Designing a nanobody against a Streptomyces acyl carrier protein

A serine between an aspartate and a methionine marks the binding site on the target, a Streptomyces acyl carrier protein. Every structure and binding effect here is computed rather than measured.

Target: MSDVSADFAARQESLRRNWCALLGVEEPAPEQNFFELGGDSMAAMELISRVHGETGCELPLDVLFTDGSLGELESAMR

Starting nanobody: EVQLLESGGGEVQPGGSLRLSCAASGFTVSSNLMHWYRQAPGKQREWVSTITSDGSTFYASSVKGRFTISRDNAKNTLYLQMSSLRAEDTAVYYCAKDKTGYFYYPDNFYWGQGTLVTVKP

Computed backbone of the complex, before any changes:
């Protein structure tokens, strides 16, 4: 597993890009909350699907549906 | 108008089982993502389970293998079958449905009033 850091960077890039696209924000920020920015459960499932399809990573559902912040999602992906 | 009414809570011993119900009106359960959440005293509300319109199910890691979300489309009712209950499962349980979108409103769900589950220590 010599490329764990590169794998994280790819997962983070995928998450941030799809986050911004689904929520309609220009820049990701760790304090942003998916549901406070107008995301709904259908968009949350789409985010999970896109990141999984691009990277193989399962976003931590517990974190997304309980906390919802980008920063906590990224921390949980490490 | 959207209404959600939970029932089925009560006291149980550790290792026991309960089935929670959420009677819904004002929308079709099978056409929506539906959730269970819970809130223990002094803690933040936490996600428990989701069922999607196509019937896929998802669970928090703390309940996976012990809880089962389901629905009865004819009764327009969501269920949570809880098994192997533990003291840490003690909480008020809520069913939830997404609201349609106000970006400046922090609460994007409709919530029921909750049903208390107490697992004796």
């Amino acid at each position: 597993m010599s490329d764990v850091s590169a794998d994280f960077a790819a997962r983070q890039e995928s998450l941030r890009r799809n986050w911004c696209a689904l929520l309609g924000v220009e820049e990701p920020a760790p304090e942003q909350n998916f549901f406070e920015l107008g995301g709904d459960s259908m968009a949350a499932m789409e985010l999970i699907s896109r990141v999984h399809g691009e990277t193989g990573c399962e976003l931590p559902l517990d974190v997304l549906f309980t906390d919802g912040s980008l920063g906590e999602l990224e921390s949980a992906m490490r | 108008e959207v209404q959600l009414l939970e029932s089925g809570g009560g006291e149980v011993q550790p290792g026991g089982s309960l089935r929670l119900s959420c009677a819904a009106s004002g929308f079709t359960v099978s056409s929506n993502l539906m959730h269970w959440y819970r809130q223990a005293p002094g803690k933040q509300r936490e996600w428990v389970s989701t069922i999607t319109s196509d019937g896929s199910t998802f669970y928090a890691s703390s309940v996976k293998g012990r809880f089962t979300i389901s629905r009865d489309n004819a009764k327009n009712t969501l269920y949570l079958q809880m098994s192997s209950l533990r003291a840490e499962d003690t909480a008020v349980y809520y069913c939830a449905k997404d609201k349609t979108g106000y970006f400046y409103y922090p609460d994007n769900f409709y919530w029921g009033q909750g049903t208390l589950v107490t697992v004796k220590p």

Numbering is sequential along each chain, not by an antibody scheme, and swaps are always in the binder. At the start, that serine, target Ser41, hydrogen-bonds to binder His35 and Asp98, while binder framework residues Tyr37 and Trp47 lie against target Phe65.

1. Problem: Asn108 in CDR3 hydrogen-bonds to the backbone of target Phe35. What does Asn108→Trp do to affinity? Solution: It raises predicted affinity, and the variant becomes the working design. Tryptophan rests against target Asn33 and Phe35, and its broad ring probably repays the lost bond. Elsewhere, binder His35 gains contact with target Phe65 and binder Tyr102 with target Leu37 and Gly38, while binder Ser61 loses its bonds to target Asp62.

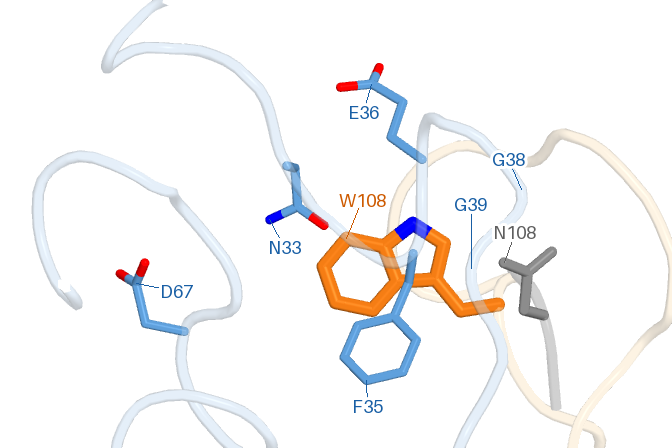
Asn108→Trp, with the old side chain gray, the new one orange and target residues, including Asn33 and Phe35, blue. The close-ups each come from a single predicted structure, whose polar contacts are dashed; the text follows the consensus of the predictions, so the two can differ.

2. Problem: His35 contacts target Ser41 and Phe65, Phe103 grazes target Phe35 and Glu36, and Trp108 covers target Asn33 and Phe35. Do His35→Leu, Phe103→Tyr and Trp108→Asp give tighter, looser or the same binding? Solution: Far looser, by prediction, with no reliable placement on the target. Losing both a hydrogen bond and a large ring may be responsible.

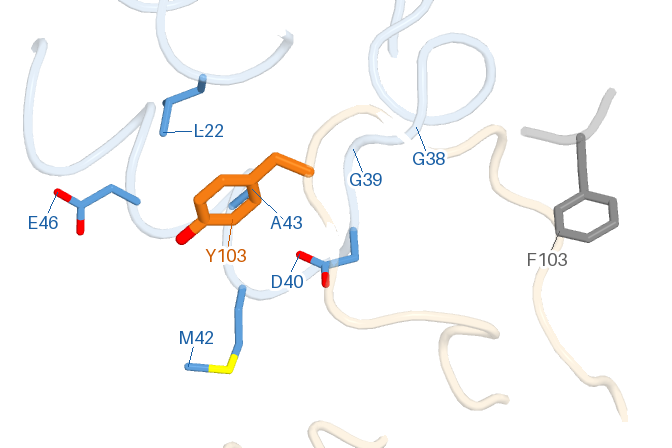
Phe103→Tyr, overlaid on the earlier pose, near target Gly38 and Asp40.

3. Problem: In CDR3, Gly101 skims target Phe35 and Gly38, Tyr104 leans on target Glu36, and Trp108 covers target Asn33 and Phe35. How do Gly101→Val, Tyr104→Arg and Trp108→His change affinity? Solution: Predicted affinity hardly moves, so the working design stays. Valine makes no lasting contact and arginine only brushes the target, but histidine still meets target Phe35, perhaps standing in for tryptophan.

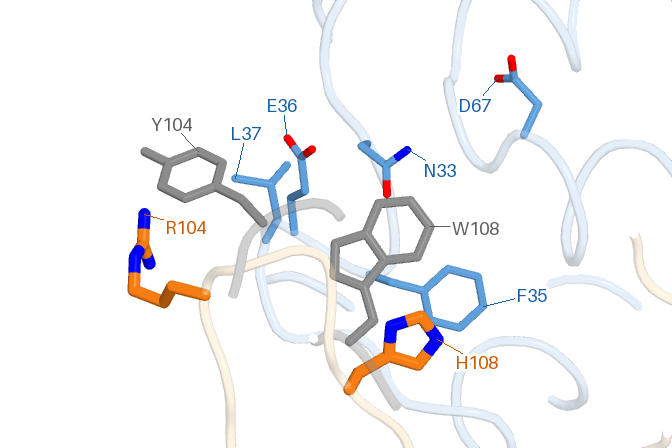
Trp108→His and Tyr104→Arg near target Phe35, Glu36 and Leu37.

4. Problem: Phe58 in CDR2 sits against target Met45 and Leu61, Phe103 grazes target Phe35 and Glu36, and Phe109 brushes target Ser41. Would Phe58→Ile, Phe103→His and Phe109→Val make a stronger or weaker binder? Solution: A much weaker one is predicted, without a convincing complex. Replacing three phenylalanines may remove too much packing, though no single swap can be blamed.

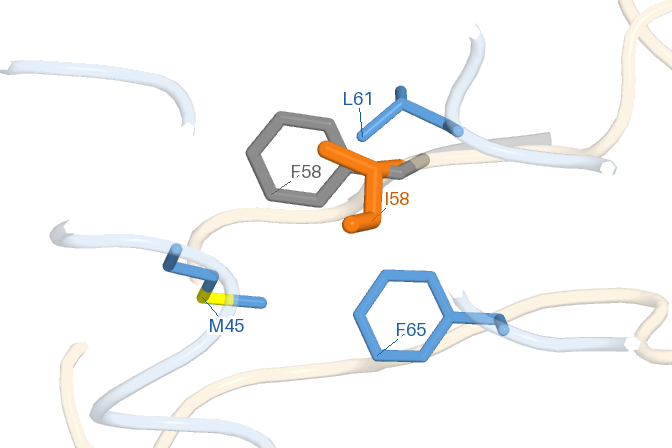
Phe58→Ile near target Met45, Leu61 and Phe65.

5. Problem: In CDR1, Leu33 touches target Ser41 and Met42, while Met34 has no steady contact; Phe58 meets target Met45 and Leu61. Is the Leu33→Ile, Met34→Val, Phe58→Leu variant the better binder? Solution: Yes, predicted better, and all three swaps carry forward. Ile33 and Leu58 keep the same partners, Ser61 regains a bond to target Asp62, and Trp108 reaches target Glu36. The reshaped hydrophobic side chains may seat the binder more snugly.

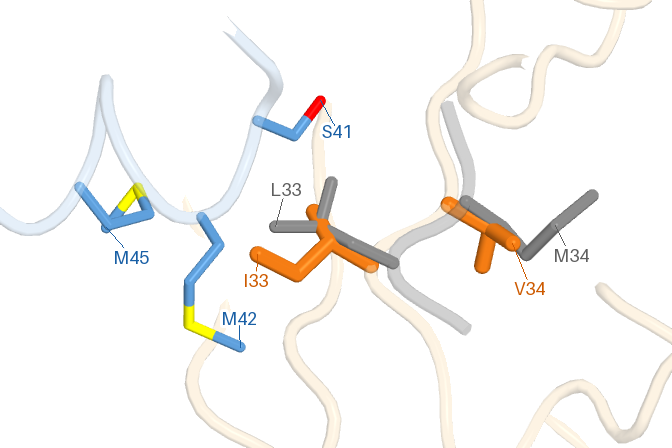
Leu33→Ile and Met34→Val with target Ser41, Met42 and Met45.

6. Problem: Ile33 touches target Ser41 and Met42, Asp98 in CDR3 bonds to that serine's side chain and backbone, and Trp108 spans target Asn33, Phe35 and Glu36. Is binding better or worse after Ile33→Thr, Asp98→Gln and Trp108→Met? Solution: Far worse in the prediction, which finds no dependable fit. Disturbing three contact points together is probably too much.

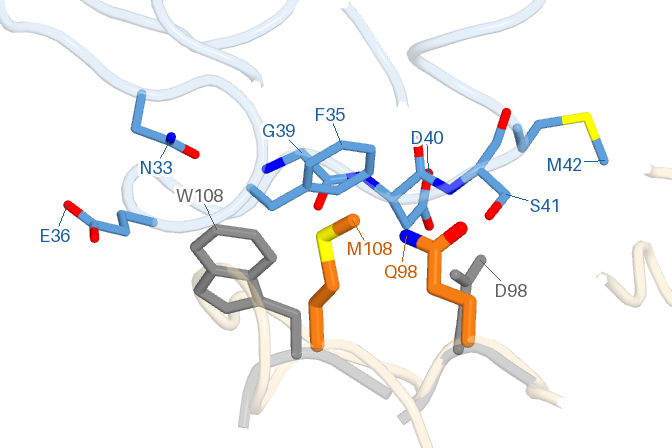
Asp98→Gln and Trp108→Met, overlaid on the earlier pose, near target Phe35 and Ser41.

7. Problem: Thr100 and Phe103 now lack steady contacts, while Trp108 lies over target Phe35 and its neighbours. What do Thr100→Gly, Phe103→Val and Trp108→Asn do to affinity? Solution: They leave predicted affinity about level and are not kept. Asn108 recovers its backbone bond to target Phe35, and binder Thr52 meets target Met45, possibly offsetting the lost ring.

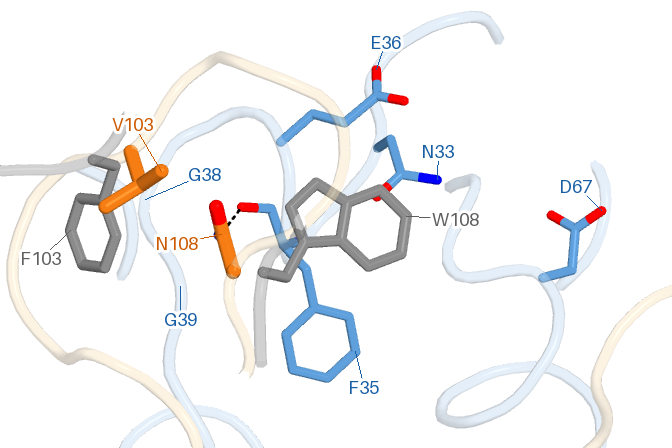
Trp108→Asn and Phe103→Val near target Asn33, Phe35 and Glu36.

8. Problem: Ile33, Leu58 and Trp108 cover the target around Met42, Met45 and Phe35, respectively. What is the verdict on restoring the originals with Ile33→Leu, Leu58→Phe and Trp108→Asn? Solution: Looser predicted binding. Leu33 adds contact with target Met45 and Phe58 keeps the same partners, while Asn108 trades packing for its backbone bond. Only Val34 still differs from the start, so it apparently cannot sustain the gains alone.

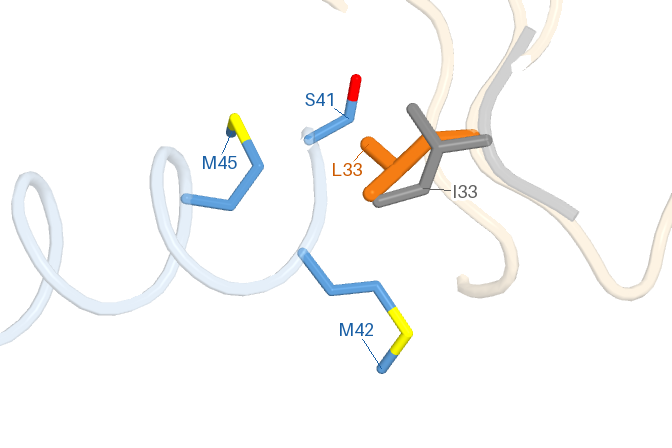
Ile33→Leu near target Ser41, Met42 and Met45.

9. Problem: Leu58 touches target Met45 and Leu61, Asp98 holds target Ser41, and Phe109 now rests on target Phe35. How do Leu58→Asp, Asp98→Lys and Phe109→Ser change affinity? Solution: Predicted affinity falls sharply, and no trustworthy complex forms. Lysine might seem suited to nearby target Asp40, but it probably sacrifices the serine bonds, while Asp58 puts charge against a greasy patch.

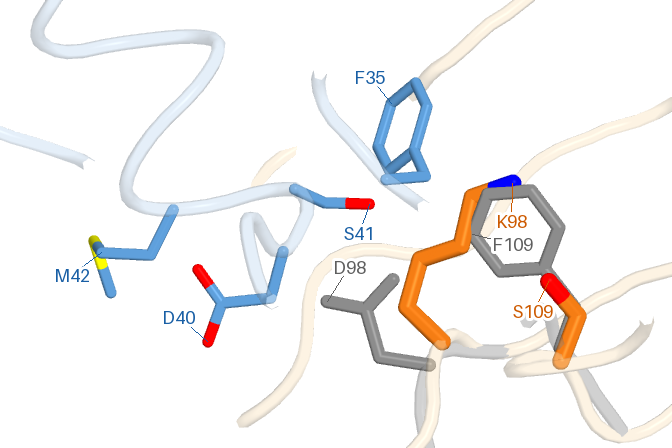
Asp98→Lys and Phe109→Ser, overlaid on the earlier pose, near target Phe35, Asp40 and Ser41.

10. Problem: Starting from those same contacts, would Leu58→Asp, Asp98→Arg and Phe109→Tyr give a stronger or weaker binder? Solution: Far weaker, as modelled, again with no settled placement. Keeping a ring at binder position 109 brings no rescue, which casts suspicion on the charged swaps.

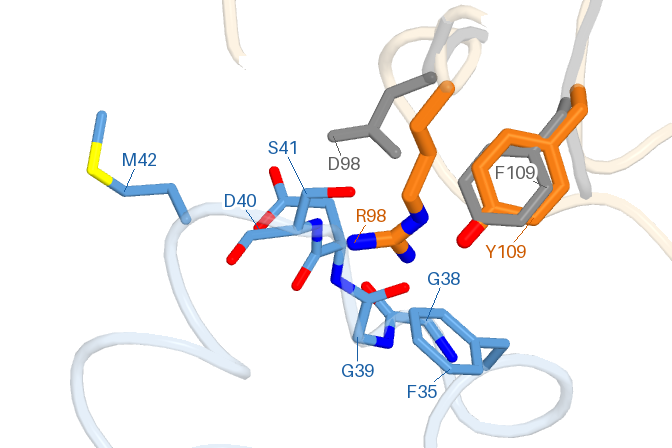
Asp98→Arg and Phe109→Tyr, overlaid on the earlier pose, near target Phe35, Asp40 and Ser41.

11. Problem: His35 in CDR1 hydrogen-bonds to target Ser41 and lies against target Phe65. Is the His35→Phe variant the better binder? Solution: No, predicted far worse. The new ring touches both residues but cannot hydrogen-bond, and binder Asp98 loses its packing against target Asp40. Added contacts with target Met45 do not compensate. This lone swap suggests that the serine's hydroxyl needs a polar partner here.

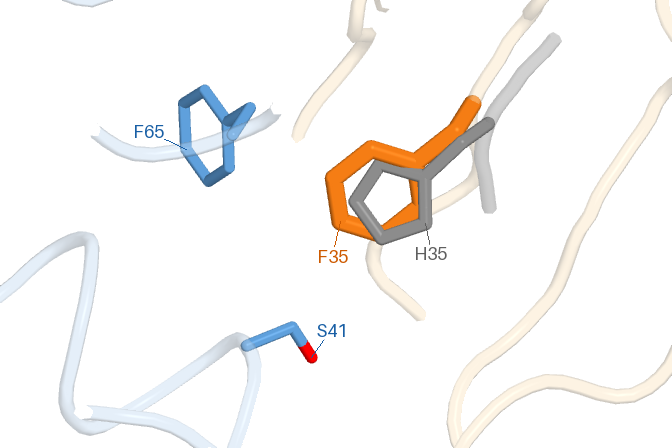
Binder His35→Phe near target Ser41 and Phe65.

12. Problem: Thr52 in CDR2 grazes target Met45, Asp98 holds target Ser41, and Phe109 meets target Phe35. Is binding better or worse after Thr52→Pro, Asp98→Arg and Phe109→Leu? Solution: Much worse by computation, with no credible docking. Arginine probably breaks the serine bonds, and proline may distort CDR2.

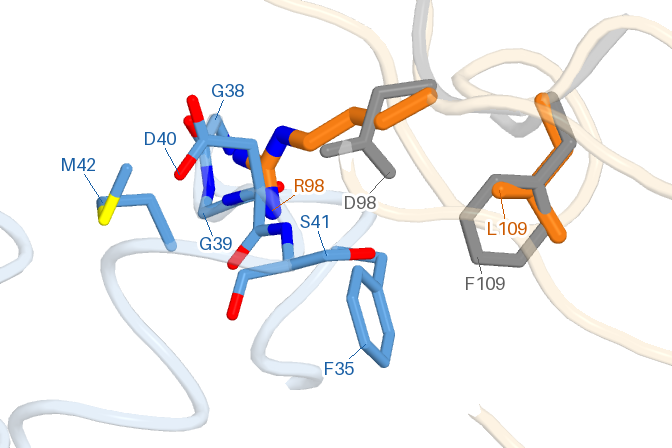
Asp98→Arg and Phe109→Leu, overlaid on the earlier pose, near target Phe35 and Ser41.

13. Problem: Ile33 touches target Ser41 and Met42, while Trp108 and Phe109 share target Phe35. What do Ile33→Leu, Trp108→Asn and Phe109→Met do to affinity? Solution: They greatly reduce predicted affinity, leaving the binder's position uncertain. Variant 8 still docks with the first two swaps, so losing both rings beside target Phe35 may be the trouble.

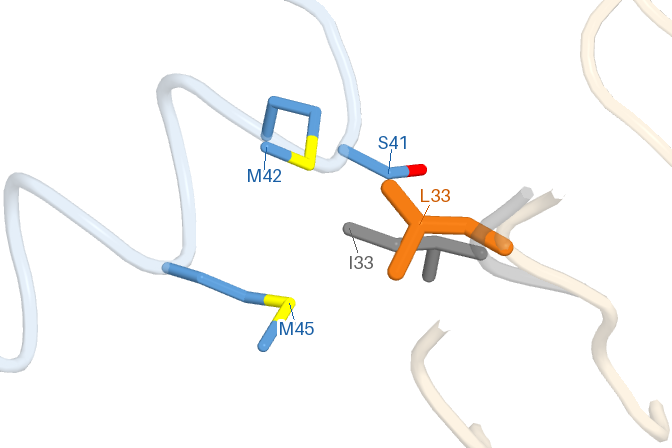
Ile33→Leu with target Ser41, Met42 and Met45.

14. Problem: Leu58 meets target Met45 and Leu61, Asp98 holds target Ser41, and Trp108 covers target Phe35. Is binding tighter, looser or the same with Leu58→Phe, Asp98→Ala and Trp108→Asn? Solution: Far looser is the prediction, with no clear binding mode. Variant 8 docks with Phe58 and Asn108, so the likeliest cause is alanine, whose side chain cannot hydrogen-bond.

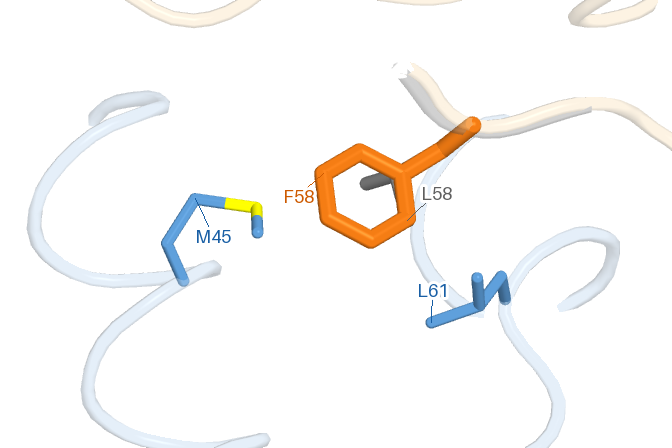
Leu58→Phe, overlaid on the earlier pose, near target Met45 and Leu61.

15. Problem: Tyr59 in CDR2 and Tyr104 in CDR3 currently lack steady contacts, and Phe109 rests on target Phe35. How do Tyr59→Phe, Tyr104→Phe and Phe109→Tyr change affinity? Solution: They raise predicted affinity, giving a new working design. Phe104 settles against target Glu36, Phe59 brushes target Asp62, and Tyr109 lightly touches target Phe35, Ser41 and Phe65. Binder Ser61 adds a backbone bond to target Asp62, while Trp108 leaves target Asn33. Redistributing hydroxyls may improve the fit, but no swap earns the credit alone.

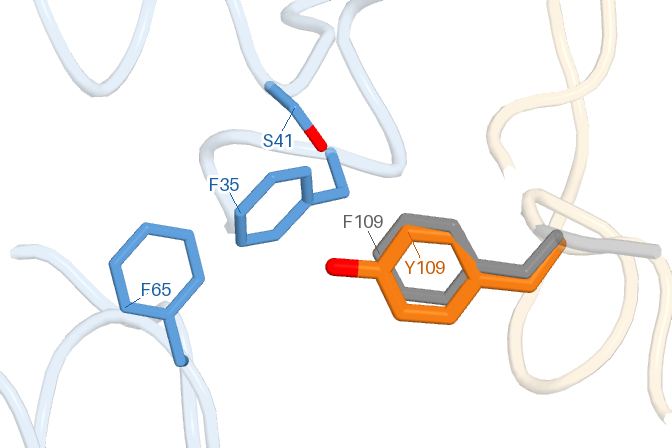
Phe109→Tyr near target Phe35, Ser41 and Phe65.

16. Problem: Thr52 grazes target Met45, Ser56 has no steady partner, and Tyr109 skims target Phe35, Ser41 and Phe65. Would Thr52→Ser, Ser56→Arg and Tyr109→Met make a stronger or weaker binder? Solution: Neither; predicted binding is comparable, and the working design stands. Arg56 reaches target Met45, but CDR3 loses contacts with target Gly38 and Glu36, so the effects may cancel.

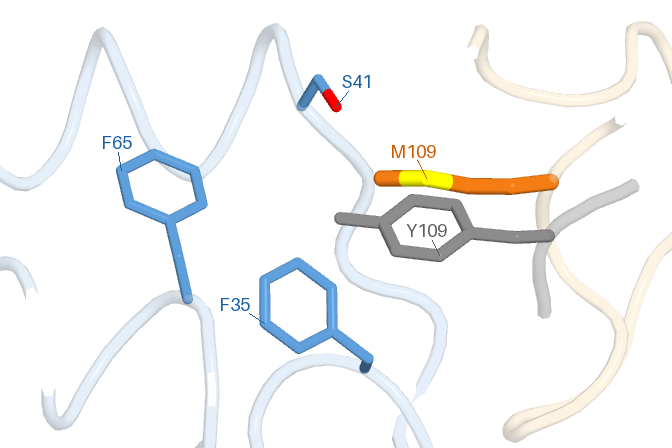
Tyr109→Met near target Phe35, Ser41 and Phe65.

17. Problem: Ile33 touches target Ser41 and Met42, and Trp108 covers target Phe35 and Glu36, which binder Phe103 grazes. Is the Ile33→Leu, Phe103→Gly, Trp108→Asn variant the better binder? Solution: No, predicted far worse, without a reliable bound arrangement. Glycine may loosen CDR3 just as the loop loses tryptophan's packing.

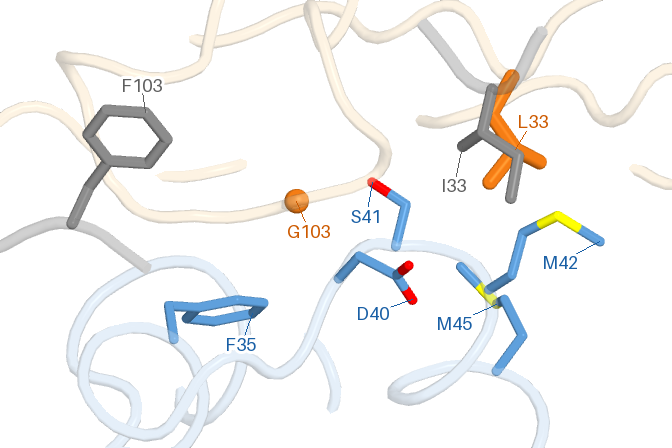
Ile33→Leu and Phe103→Gly with target Phe35, Ser41 and Met42.

The best design is variant 15, carrying Leu33→Ile, Met34→Val, Phe58→Leu, Tyr59→Phe, Tyr104→Phe, Asn108→Trp and Phe109→Tyr. It is predicted to bind far better than the start, with moderate confidence in its interface.

Final design: EVQLLESGGGEVQPGGSLRLSCAASGFTVSSNIVHWYRQAPGKQREWVSTITSDGSTLFASSVKGRFTISRDNAKNTLYLQMSSLRAEDTAVYYCAKDKTGYFFYPDWYYWGQGTLVTVKP

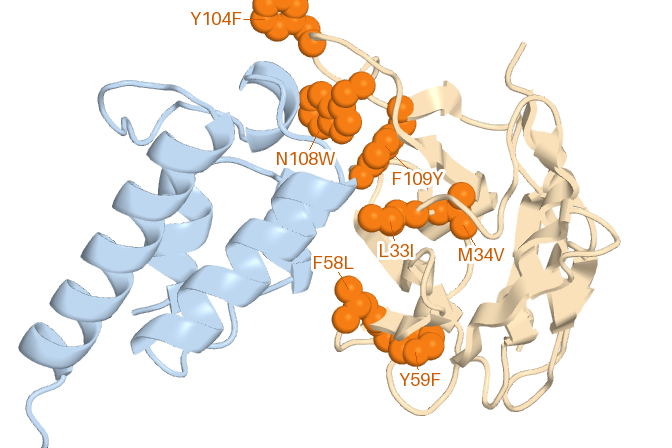
The final complex, with the target pale blue, the binder pale orange and side chains that differ from the start as orange spheres.

The predictions favor polar partners for target Ser41, namely binder His35 and Asp98, despite the like charge of target Asp40 nearby. Around them they favor hydrophobic packing, with binder Ile33 against target Met42 and binder Leu58 against target Met45 and Leu61. In CDR3 they favor aromatic rings at 102, 104 and 108 along target Phe35 to Gly38, although smaller residues at 108 can break even alongside other swaps. Binder Tyr37, Trp47 and Ser61 hold the target's Leu61 to Thr66 stretch, but no swap tests them.

The clearest thing to avoid is a nonpolar replacement for binder His35. Every variant that replaces Asp98, puts aspartate at 58 or removes the rings at both 108 and 109 is also predicted to bind far worse, though those changes always come with other swaps.